# Minibinder edits against a Microbacterium 8-oxo-dGTP diphosphatase

The target is 8-oxo-dGTP diphosphatase from Microbacterium.

Target sequence: MPLPEVCVVFVMRTGADGLEVLLGDRLTGAGRGRIVGAGSALQRGETARDAAVRGLLEEVGVGVAASDLREAGVVERHFPTRRTLSEHATVFVCRRFTGVPAASATLAPRWFPLGEIPYGRMRADTVRWLPGVLRGGSVDARFTFGADLSTVVLEAS

Starting minibinder sequence: MEEEISEEEYRELREEILELVDEEIDEYIKRARKEGKELDEEAIREFAKNLSGSGAGEARIREYVTKEEIVERVKKRLQ

Computed backbone of the complex, before any changes:
């Protein structure tokens, strides 16, 4: 059973007071009300890298070169009691970009200092892997969520 | 099936996706009424476009539901 493929892109910058990451309030869909990175579902025939470039531009008006995306790995989220939420996410990080982030109909972006990332407003798995990814590491993990759709009940690598 | 799921599994997943779509429609209408916004044809089509094809987390909807189907479901709720 193939999971639907999505990508997520964590754009980073060096501000006056240290590293920051671009996240945002999800405005539509099953993730509405959560803080997420910019991204997109893959279109038919699209690579995850191409979807990341397109999705970043569409969601927040930010341009990146495909070659500037660091592929940090894969996170699978499994929801056995609500299978339609399950997804295979390819994770990218990028430090070079053009444009000024702006809200779209789907995402309201903000810069967060790395020490101020609101993990309590993100899916519960994120705190387990995003800190390492933002420091240059990678992820290859599968998380299973309980019936409340919020609690991680199983983690595998 | 191109995605190697049974007809029965496809129908079950589509039923679940339609529940999600209807929840999104209800939230959209609720927000629009709270904000005093008109829900004309153009607004409804823009909502359907954004729900079915624009961002992360919507991959499942696009696999099971068309934009036209979303538009029709919004209109039905407004009657």
């Amino acid at each position: 059973m193939p999971l639907p493929e999505v990508c997520v892109v964590f754009v980073m910058r060096t501000g006056a007071d240290g590293l920051e990451v671009l996240l945002g309030d999800r405005l539509t869909g099953a993730g509405r009300g959560r803080i997420v990175g910019a991204g997109s579902a893959l279109q038919r025939g699209e690579t995850a890298r191409d979807a990341a470039v397109r999705g970043l531009l569409e969601e927040v008006g930010v341009g990146v070169a495909a070659s500037d995306l660091r592929e940090a790995g894969v996170v699978e989220r499994h929801f056995p009691t609500r299978r339609t939420l399950s997804e295979h996410a390819t994770v990218f990080v990028c430090r070079r970009f053009t444009g000024v982030p702006a809200a779209s109909a789907t995402l309201a972006p903000r810069w967060f200092p790395l020490g101020e990332i609101p993990y309590g407003r993100m899916r519960a798995d994120t705190v387990r892997w995003l800190p390492g990814v933002l420091r240059g590491g990678s992820v290859d993990a599968r998380f299973t969520f309980g019936a409340d759709l919020s609690t991680v009940v199983l983690e595998a690598s | 099936m191109e995605e190697e799921i049974s007809e029965e599994e496809y129908r079950e997943l589509r039923e679940e996706i339609l529940e999600l779509v209807d929840e999104e429609i209800d939230e959209y209408i609720k927000r629009a009424r709270k904000e005093g916004k008109e829900l004309d044809e153009e607004a409804i089509r823009e909502f359907a476009k954004n729900l079915s094809g624009s961002g992360a987390g919507e991959a499942r909807i696009r696999e099971y539901v068309t934009k036209e189907e979303i538009v029709e479901r919004v209109k039905k709720r407004l009657q």

All structures and binding outcomes here come from computation, not from measurement.

## Asn50Leu

Asn50Leu ranks about level with the starting design, which remains the template. The binder's Asn50, in helix 2, only grazes target Ala105 and Thr106, so there may be little to lose. The mutant cannot be placed reliably, leaving the leucine's contacts unknown.

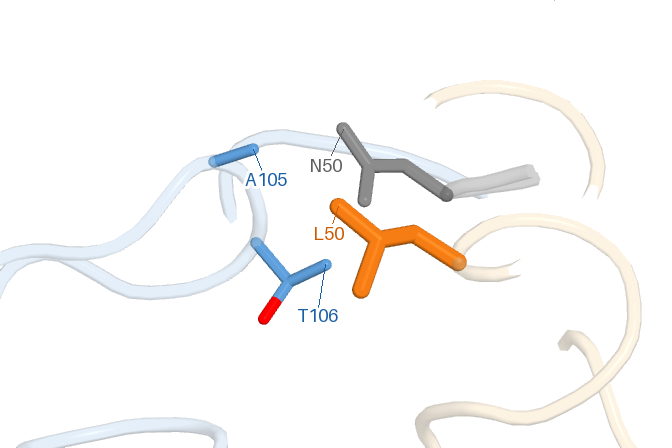
Asn50Leu near target Ala105 and Thr106, with the old side chain gray, the new one orange and target residues blue. Only one of the repeated predictions is pictured each time, with dashes for its possible hydrogen bonds; the discussion ignores those that don't recur across predictions.

## Glu16Asp

Glu16Asp underperforms in silico and is dropped. In helix 1, the binder's Glu16 forms a salt bridge with target Arg82 and hydrogen bonds to the Arg83 backbone and Thr84. Aspartate keeps the charge but may be too short to reach these partners, although the mutant's placement is uncertain.

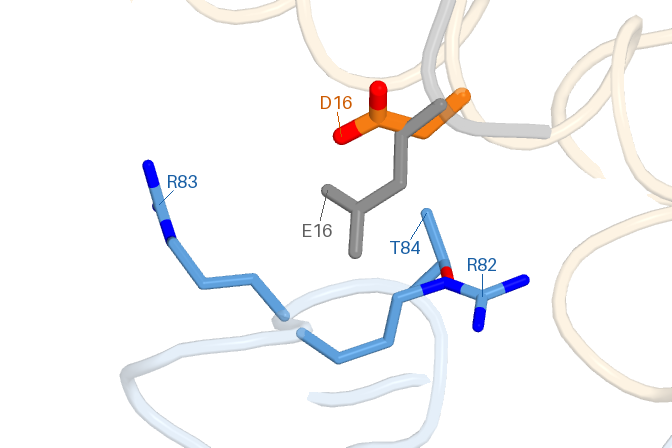
Glu16Asp with target Arg82, Arg83 and Thr84.

## Glu24Asp

Glu24Asp leaves predicted affinity essentially unchanged and is not kept. This shorter helix 1 acid retains the salt bridge to target Arg32 and the hydrogen bond to the Gly29 backbone, and now rests against Thr28. Preserving both polar interactions probably explains the tie.

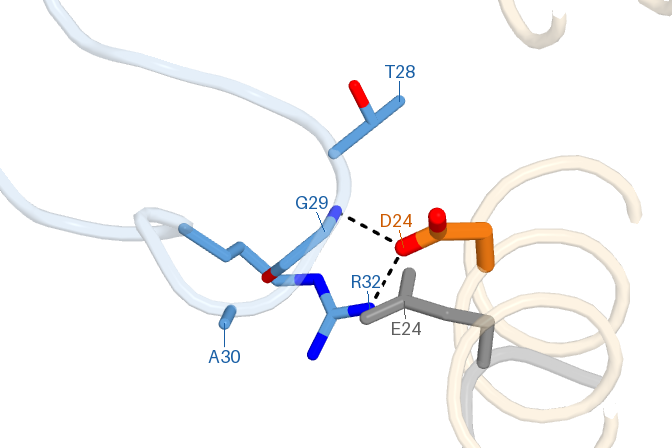
Glu24Asp with target Thr28, Gly29, Ala30 and Arg32.

## Ile17His + Glu27Arg + Glu63Tyr

This mutant ranks lower, so the template stands. The binder's Ile17 lies against target Thr84 and its Glu27 against Arg32, while loop residue 63 has no lasting partner. Facing one arginine with another could be repulsive, but the edits are not separated and the new arrangement is unresolved.

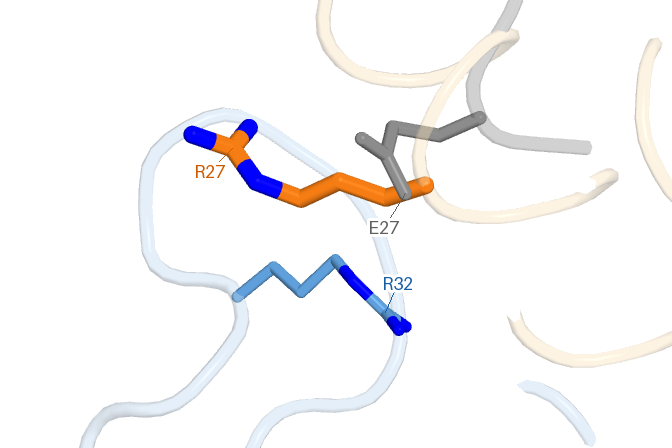
Glu27Arg beside target Arg32.

## Glu16Gln + Glu58Met + Glu63Phe

The mutant is expected to be a weaker binder and is set aside. Glutamine cannot form the salt bridge to target Arg82, and methionine lacks the polar group with which the binder's loop residue Glu58 bonds to the target Gly29 backbone. Without a dependable model, no single edit can be blamed.

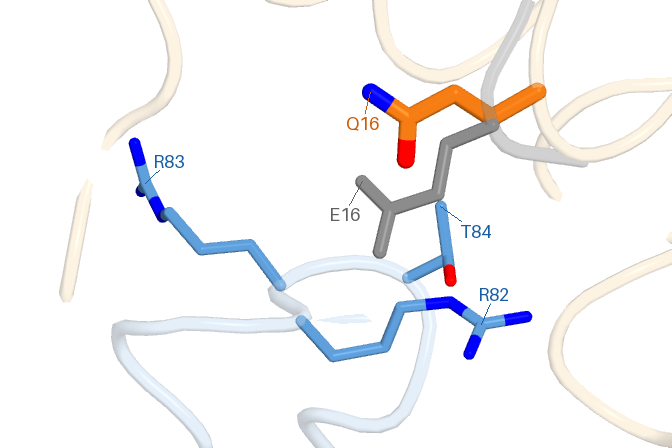
Glu16Gln with target Arg82, Arg83 and Thr84.

## Glu24Asp + Ala56Glu + Glu58Asn

Together these edits outperform the template in silico and are carried forward. The binder's loop residue Ala56 had no lasting contact. Glu56 reaches target Val36, forms salt bridges with Arg77 and Arg123, and bonds through its backbone to Glu87, despite their like charges. Asn58 shifts its position's hydrogen bond from the target Gly29 backbone to that of Ala30.

Asp24 keeps its earlier contacts and was neutral alone, which points toward the loop edits without isolating either.

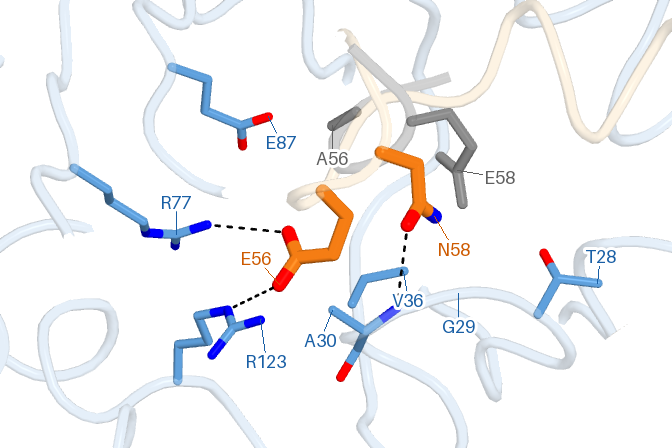
Ala56Glu and Glu58Asn near target Ala30, Arg77, Glu87 and Arg123, with the old binder laid onto the new pose.

## Met1Ile + Glu56Asp + Arg62Ser

Predicted binding holds steady, and the template is retained. Asp56 reproduces the glutamate's contacts, including salt bridges to target Arg77 and Arg123, so either acid seems to fit. Ser62 gives up the binder's hydrogen bond to the target Leu42 backbone, and binder residue 1 stays unengaged.

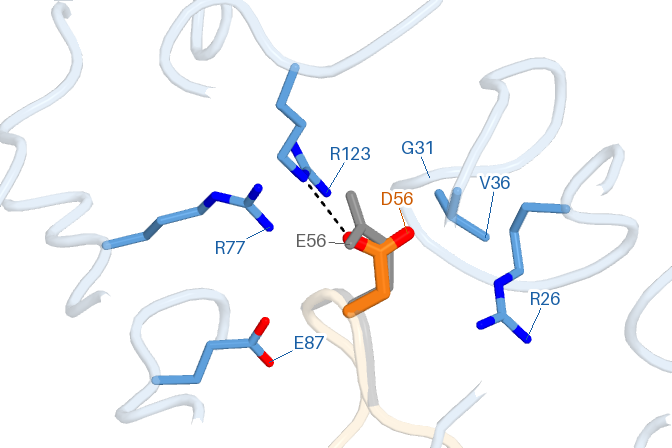
Glu56Asp with target Val36, Arg77, Glu87 and Arg123.

## Glu16Lys

Glu16Lys is expected to reduce affinity sharply and is discarded. The template's glutamate pairs with target Arg82 and hydrogen bonds to Thr84. Lysine would bring positive charge to a stretch that already carries Arg82 and Arg83. Repulsion is a likely cause, though no trustworthy pose emerges.

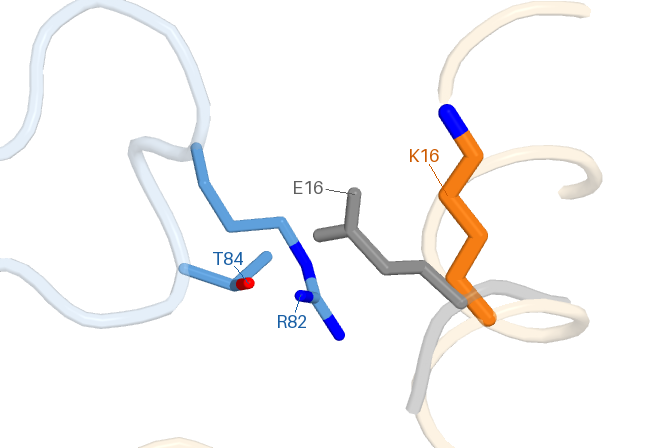
Glu16Lys with target Arg82 and Thr84.

## Leu13Ile + Asn58Arg + Arg62Lys

This combination underperforms in silico and goes no further. In the template, Leu13 touches target Thr84, while Asn58 and Arg62 bond to the backbone of target Ala30 and Leu42, respectively. The changes in shape could disturb any of these, and the mutant's position is too uncertain to say which.

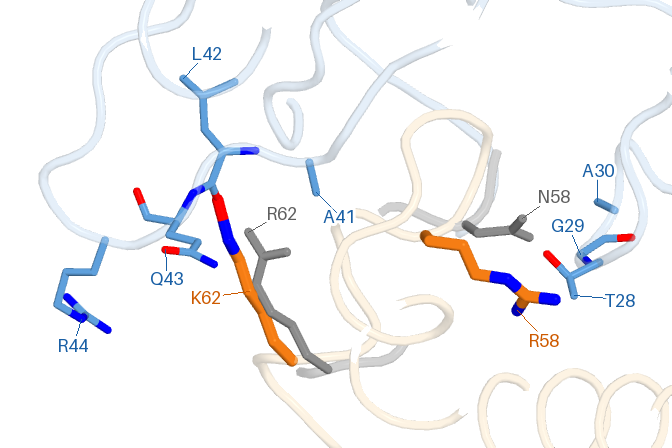
Asn58Arg and Arg62Lys near target Gly29, Ala30 and Leu42.

## Asn50His + Leu51His + Glu56Trp

The mutant ranks alongside the template and is not adopted. His50 adds target Glu58 to the existing Thr106 contact, while His51 has only a faint hold on Thr28. Trp56 forfeits the salt bridges and merely brushes target Val6 and Glu87. The contacts do not explain why these losses cost so little.

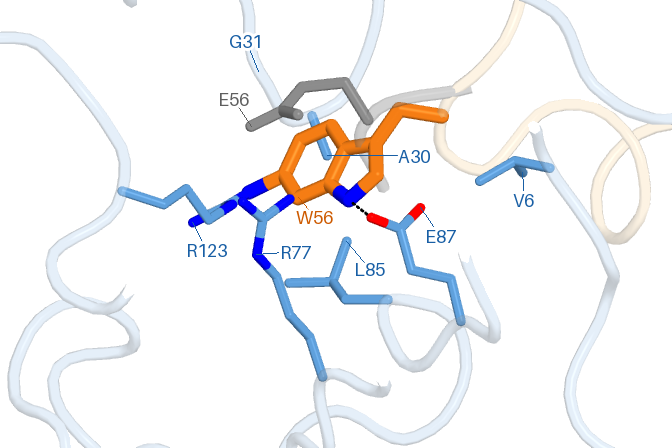
Glu56Trp among target Val6, Arg77, Glu87 and Arg123.

## Leu20Met

Leu20Met is expected to enhance affinity and joins the template. Both side chains sit against target Ala30 from helix 1, and flexible methionine may fit this small residue better. The contacts show no clear cause, since the binder's Arg31 and Leu51 actually lose interactions.

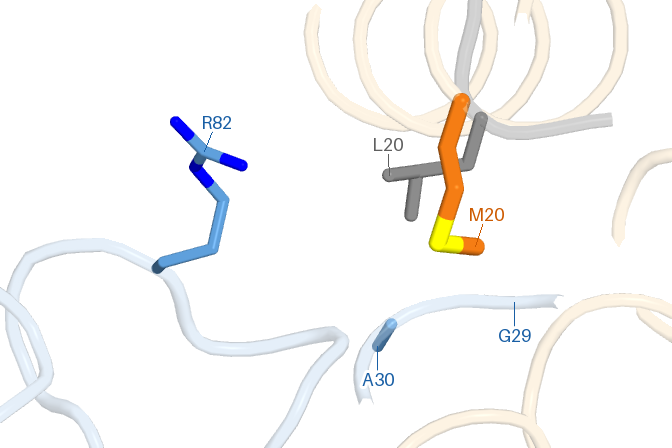
Leu20Met with target Gly29, Ala30 and Arg82.

## Arg60Ser

Arg60Ser makes no appreciable difference in silico, so arginine stays. From the binder's loop, Arg60 touches target Met1, Pro4 and Thr84 and bonds to the Pro2 backbone. Serine keeps only Thr84 but gains a hydrogen bond to its backbone, which may offset the lost reach.

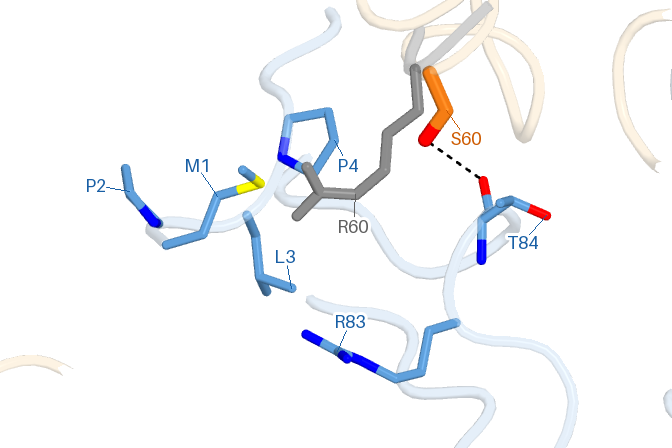
Arg60Ser with target Met1, Pro2, Pro4 and Thr84.

## Ile5Val + Leu13Phe + Glu16Tyr

This mutant ranks higher and becomes the template. Val5, like isoleucine, only skims target Met1. Phe13 keeps the contact with target Thr84 but not Met1, and Tyr16 lies against Arg82 without the former salt bridge. An aromatic ring can interact favorably with arginine, which may substitute for the ion pair.

Elsewhere, the binder's Tyr28 meets target Ala105 and its Lys49 pairs with target Glu58. The credit belongs to the edits as a group.

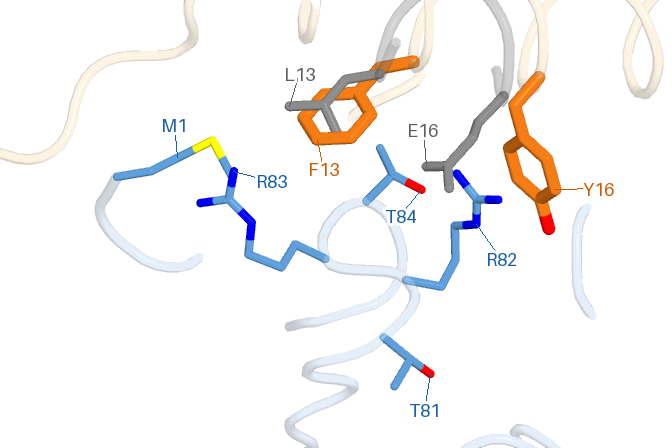
Leu13Phe and Glu16Tyr near target Met1, Arg82 and Thr84.

## Asn50Leu

On this template, Asn50Leu is expected to give a stronger binder and is kept. Asparagine makes only glancing contact with target Glu58, Ser104 and Thr106, whereas leucine settles against Glu58. The binder's Val5 also closes on target Met1. The same edit was neutral in the starting design, so its value seems to depend on the intervening changes, perhaps the neighboring Lys49 salt bridge.

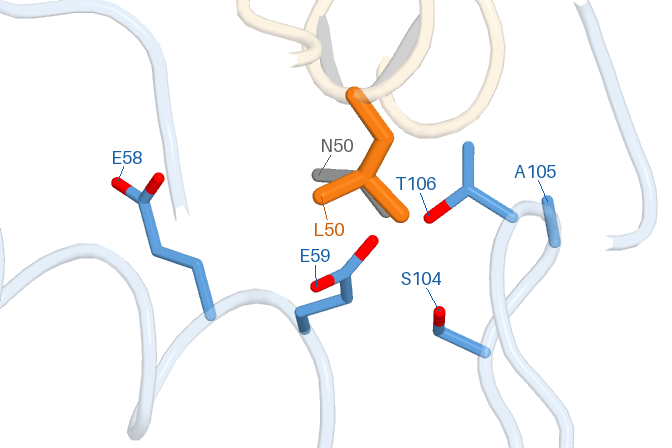
Asn50Leu near target Glu58, Ser104 and Thr106.

## Glu56Phe

Glu56Phe ranks lower and is not retained. The ring touches target Val8, Arg77, Ala89 and Trp129 and preserves the backbone bond to Glu87, but loses the Arg77 salt bridge and the Val36 contact. The added nonpolar contact apparently falls short here, although the earlier tie with Trp56 suggests charge is not the whole explanation.

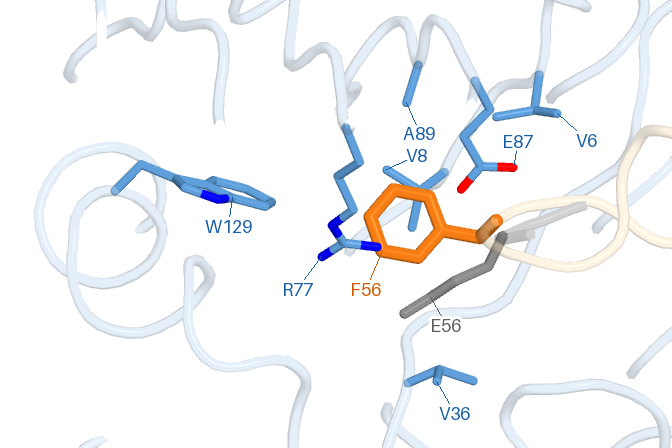
Glu56Phe among target Val8, Arg77, Ala89 and Trp129.

## Asp24Glu

Asp24Glu is expected to be a far weaker binder, so aspartate stays. The binder's Asp24 touches target Thr28, bonds to the Gly29 backbone and pairs with Arg32, while the mutant cannot be placed with confidence. These acids were interchangeable at the start, so the edited interface may no longer accommodate the extra methylene.

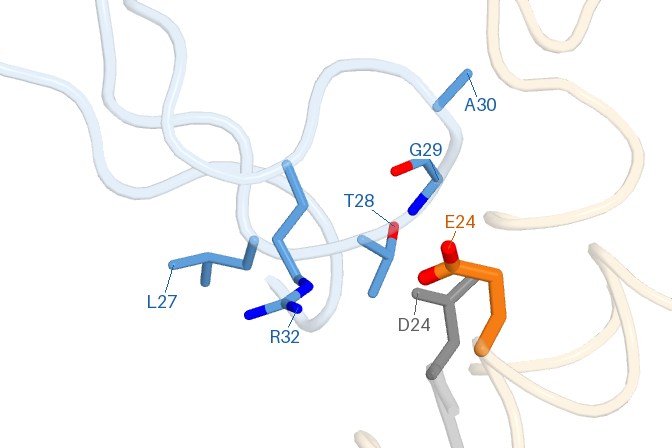
Asp24Glu with target Thr28, Gly29 and Arg32.

## Arg62Leu

Arg62Leu is expected to reduce affinity and is dropped. Leucine cannot make this loop arginine's hydrogen bond to the target Leu42 backbone and finds no other partner. That loss may contribute, but the Ser62 combination also lacked the bond and tied, so a nonpolar side chain may itself be unsuitable.

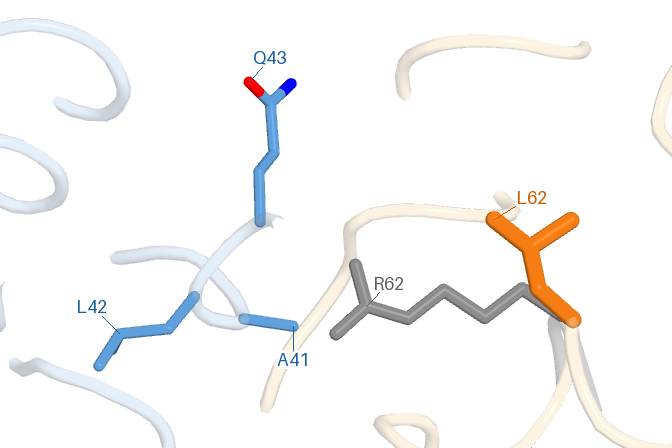
Arg62Leu near target Ala41, Leu42 and Gln43.

## Glu23Ala + Tyr28Phe + Glu56Lys

The mutant underperforms in silico, leaving the template unchanged. Ala23 loses the salt bridge to target Arg32, and Phe28 leaves Ala105. Lys56 abandons target Arg77 for Glu59 and nearby residues, while the binder's Met20, Lys49 and Gly53 lose contacts. This suggests a shifted interface that cannot be traced to one edit.

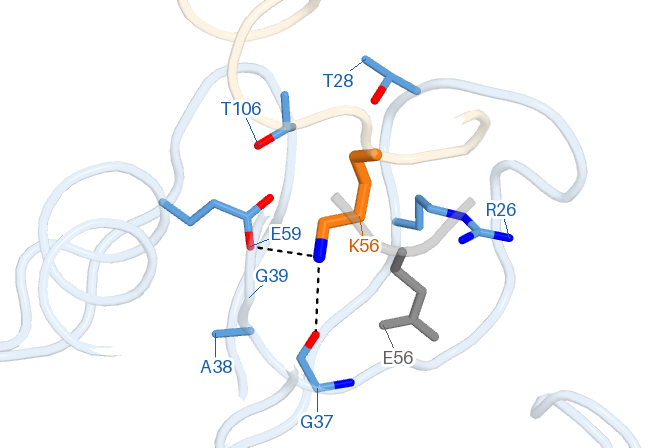
Glu56Lys near target Arg26, Gly37, Glu59 and Thr106, with the old binder laid onto the new pose.

## The final design

The best design carries Ile5Val + Leu13Phe + Glu16Tyr + Leu20Met + Glu24Asp + Asn50Leu + Ala56Glu + Glu58Asn. It ranks far higher than the start, and its interface is predicted with confidence.

Final sequence: MEEEVSEEEYREFREYILEMVDEDIDEYIKRARKEGKELDEEAIREFAKLLSGSGEGNARIREYVTKEEIVERVKKRLQ

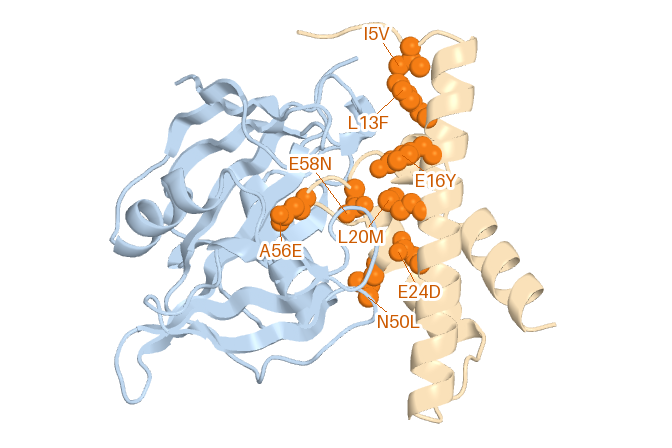
The final complex, with the target pale blue, the binder pale orange and side chains that differ from the start as orange spheres.

## What this target wants from a binder

The predictions favor acids facing the target's arginines: binder Glu3 and Glu9 at Arg83, Glu23 and Asp24 at Arg32, and Glu56 at Arg77. Length matters at position 24, where the final interface prefers aspartate, while either acid appears workable at 56.

They also favor aromatic and nonpolar contacts, with binder Phe13 and Ile17 on target Thr84, Tyr16 on Arg82, and Met20 on Gly29 and Ala30. In helix 2, Leu50 lies against target Glu58, which pairs with Lys49. Of these residues, only Met20 and Leu50 are supported by single edits.

In the binder's loop, Asn58, Arg60 and Arg62 donate hydrogen bonds to the target backbone, though serine is tolerated at 60 and, in combination, at 62. The predictions argue against lysine or aspartate at binder position 16, glutamate at 24 in the final setting, phenylalanine at 56 and leucine at 62.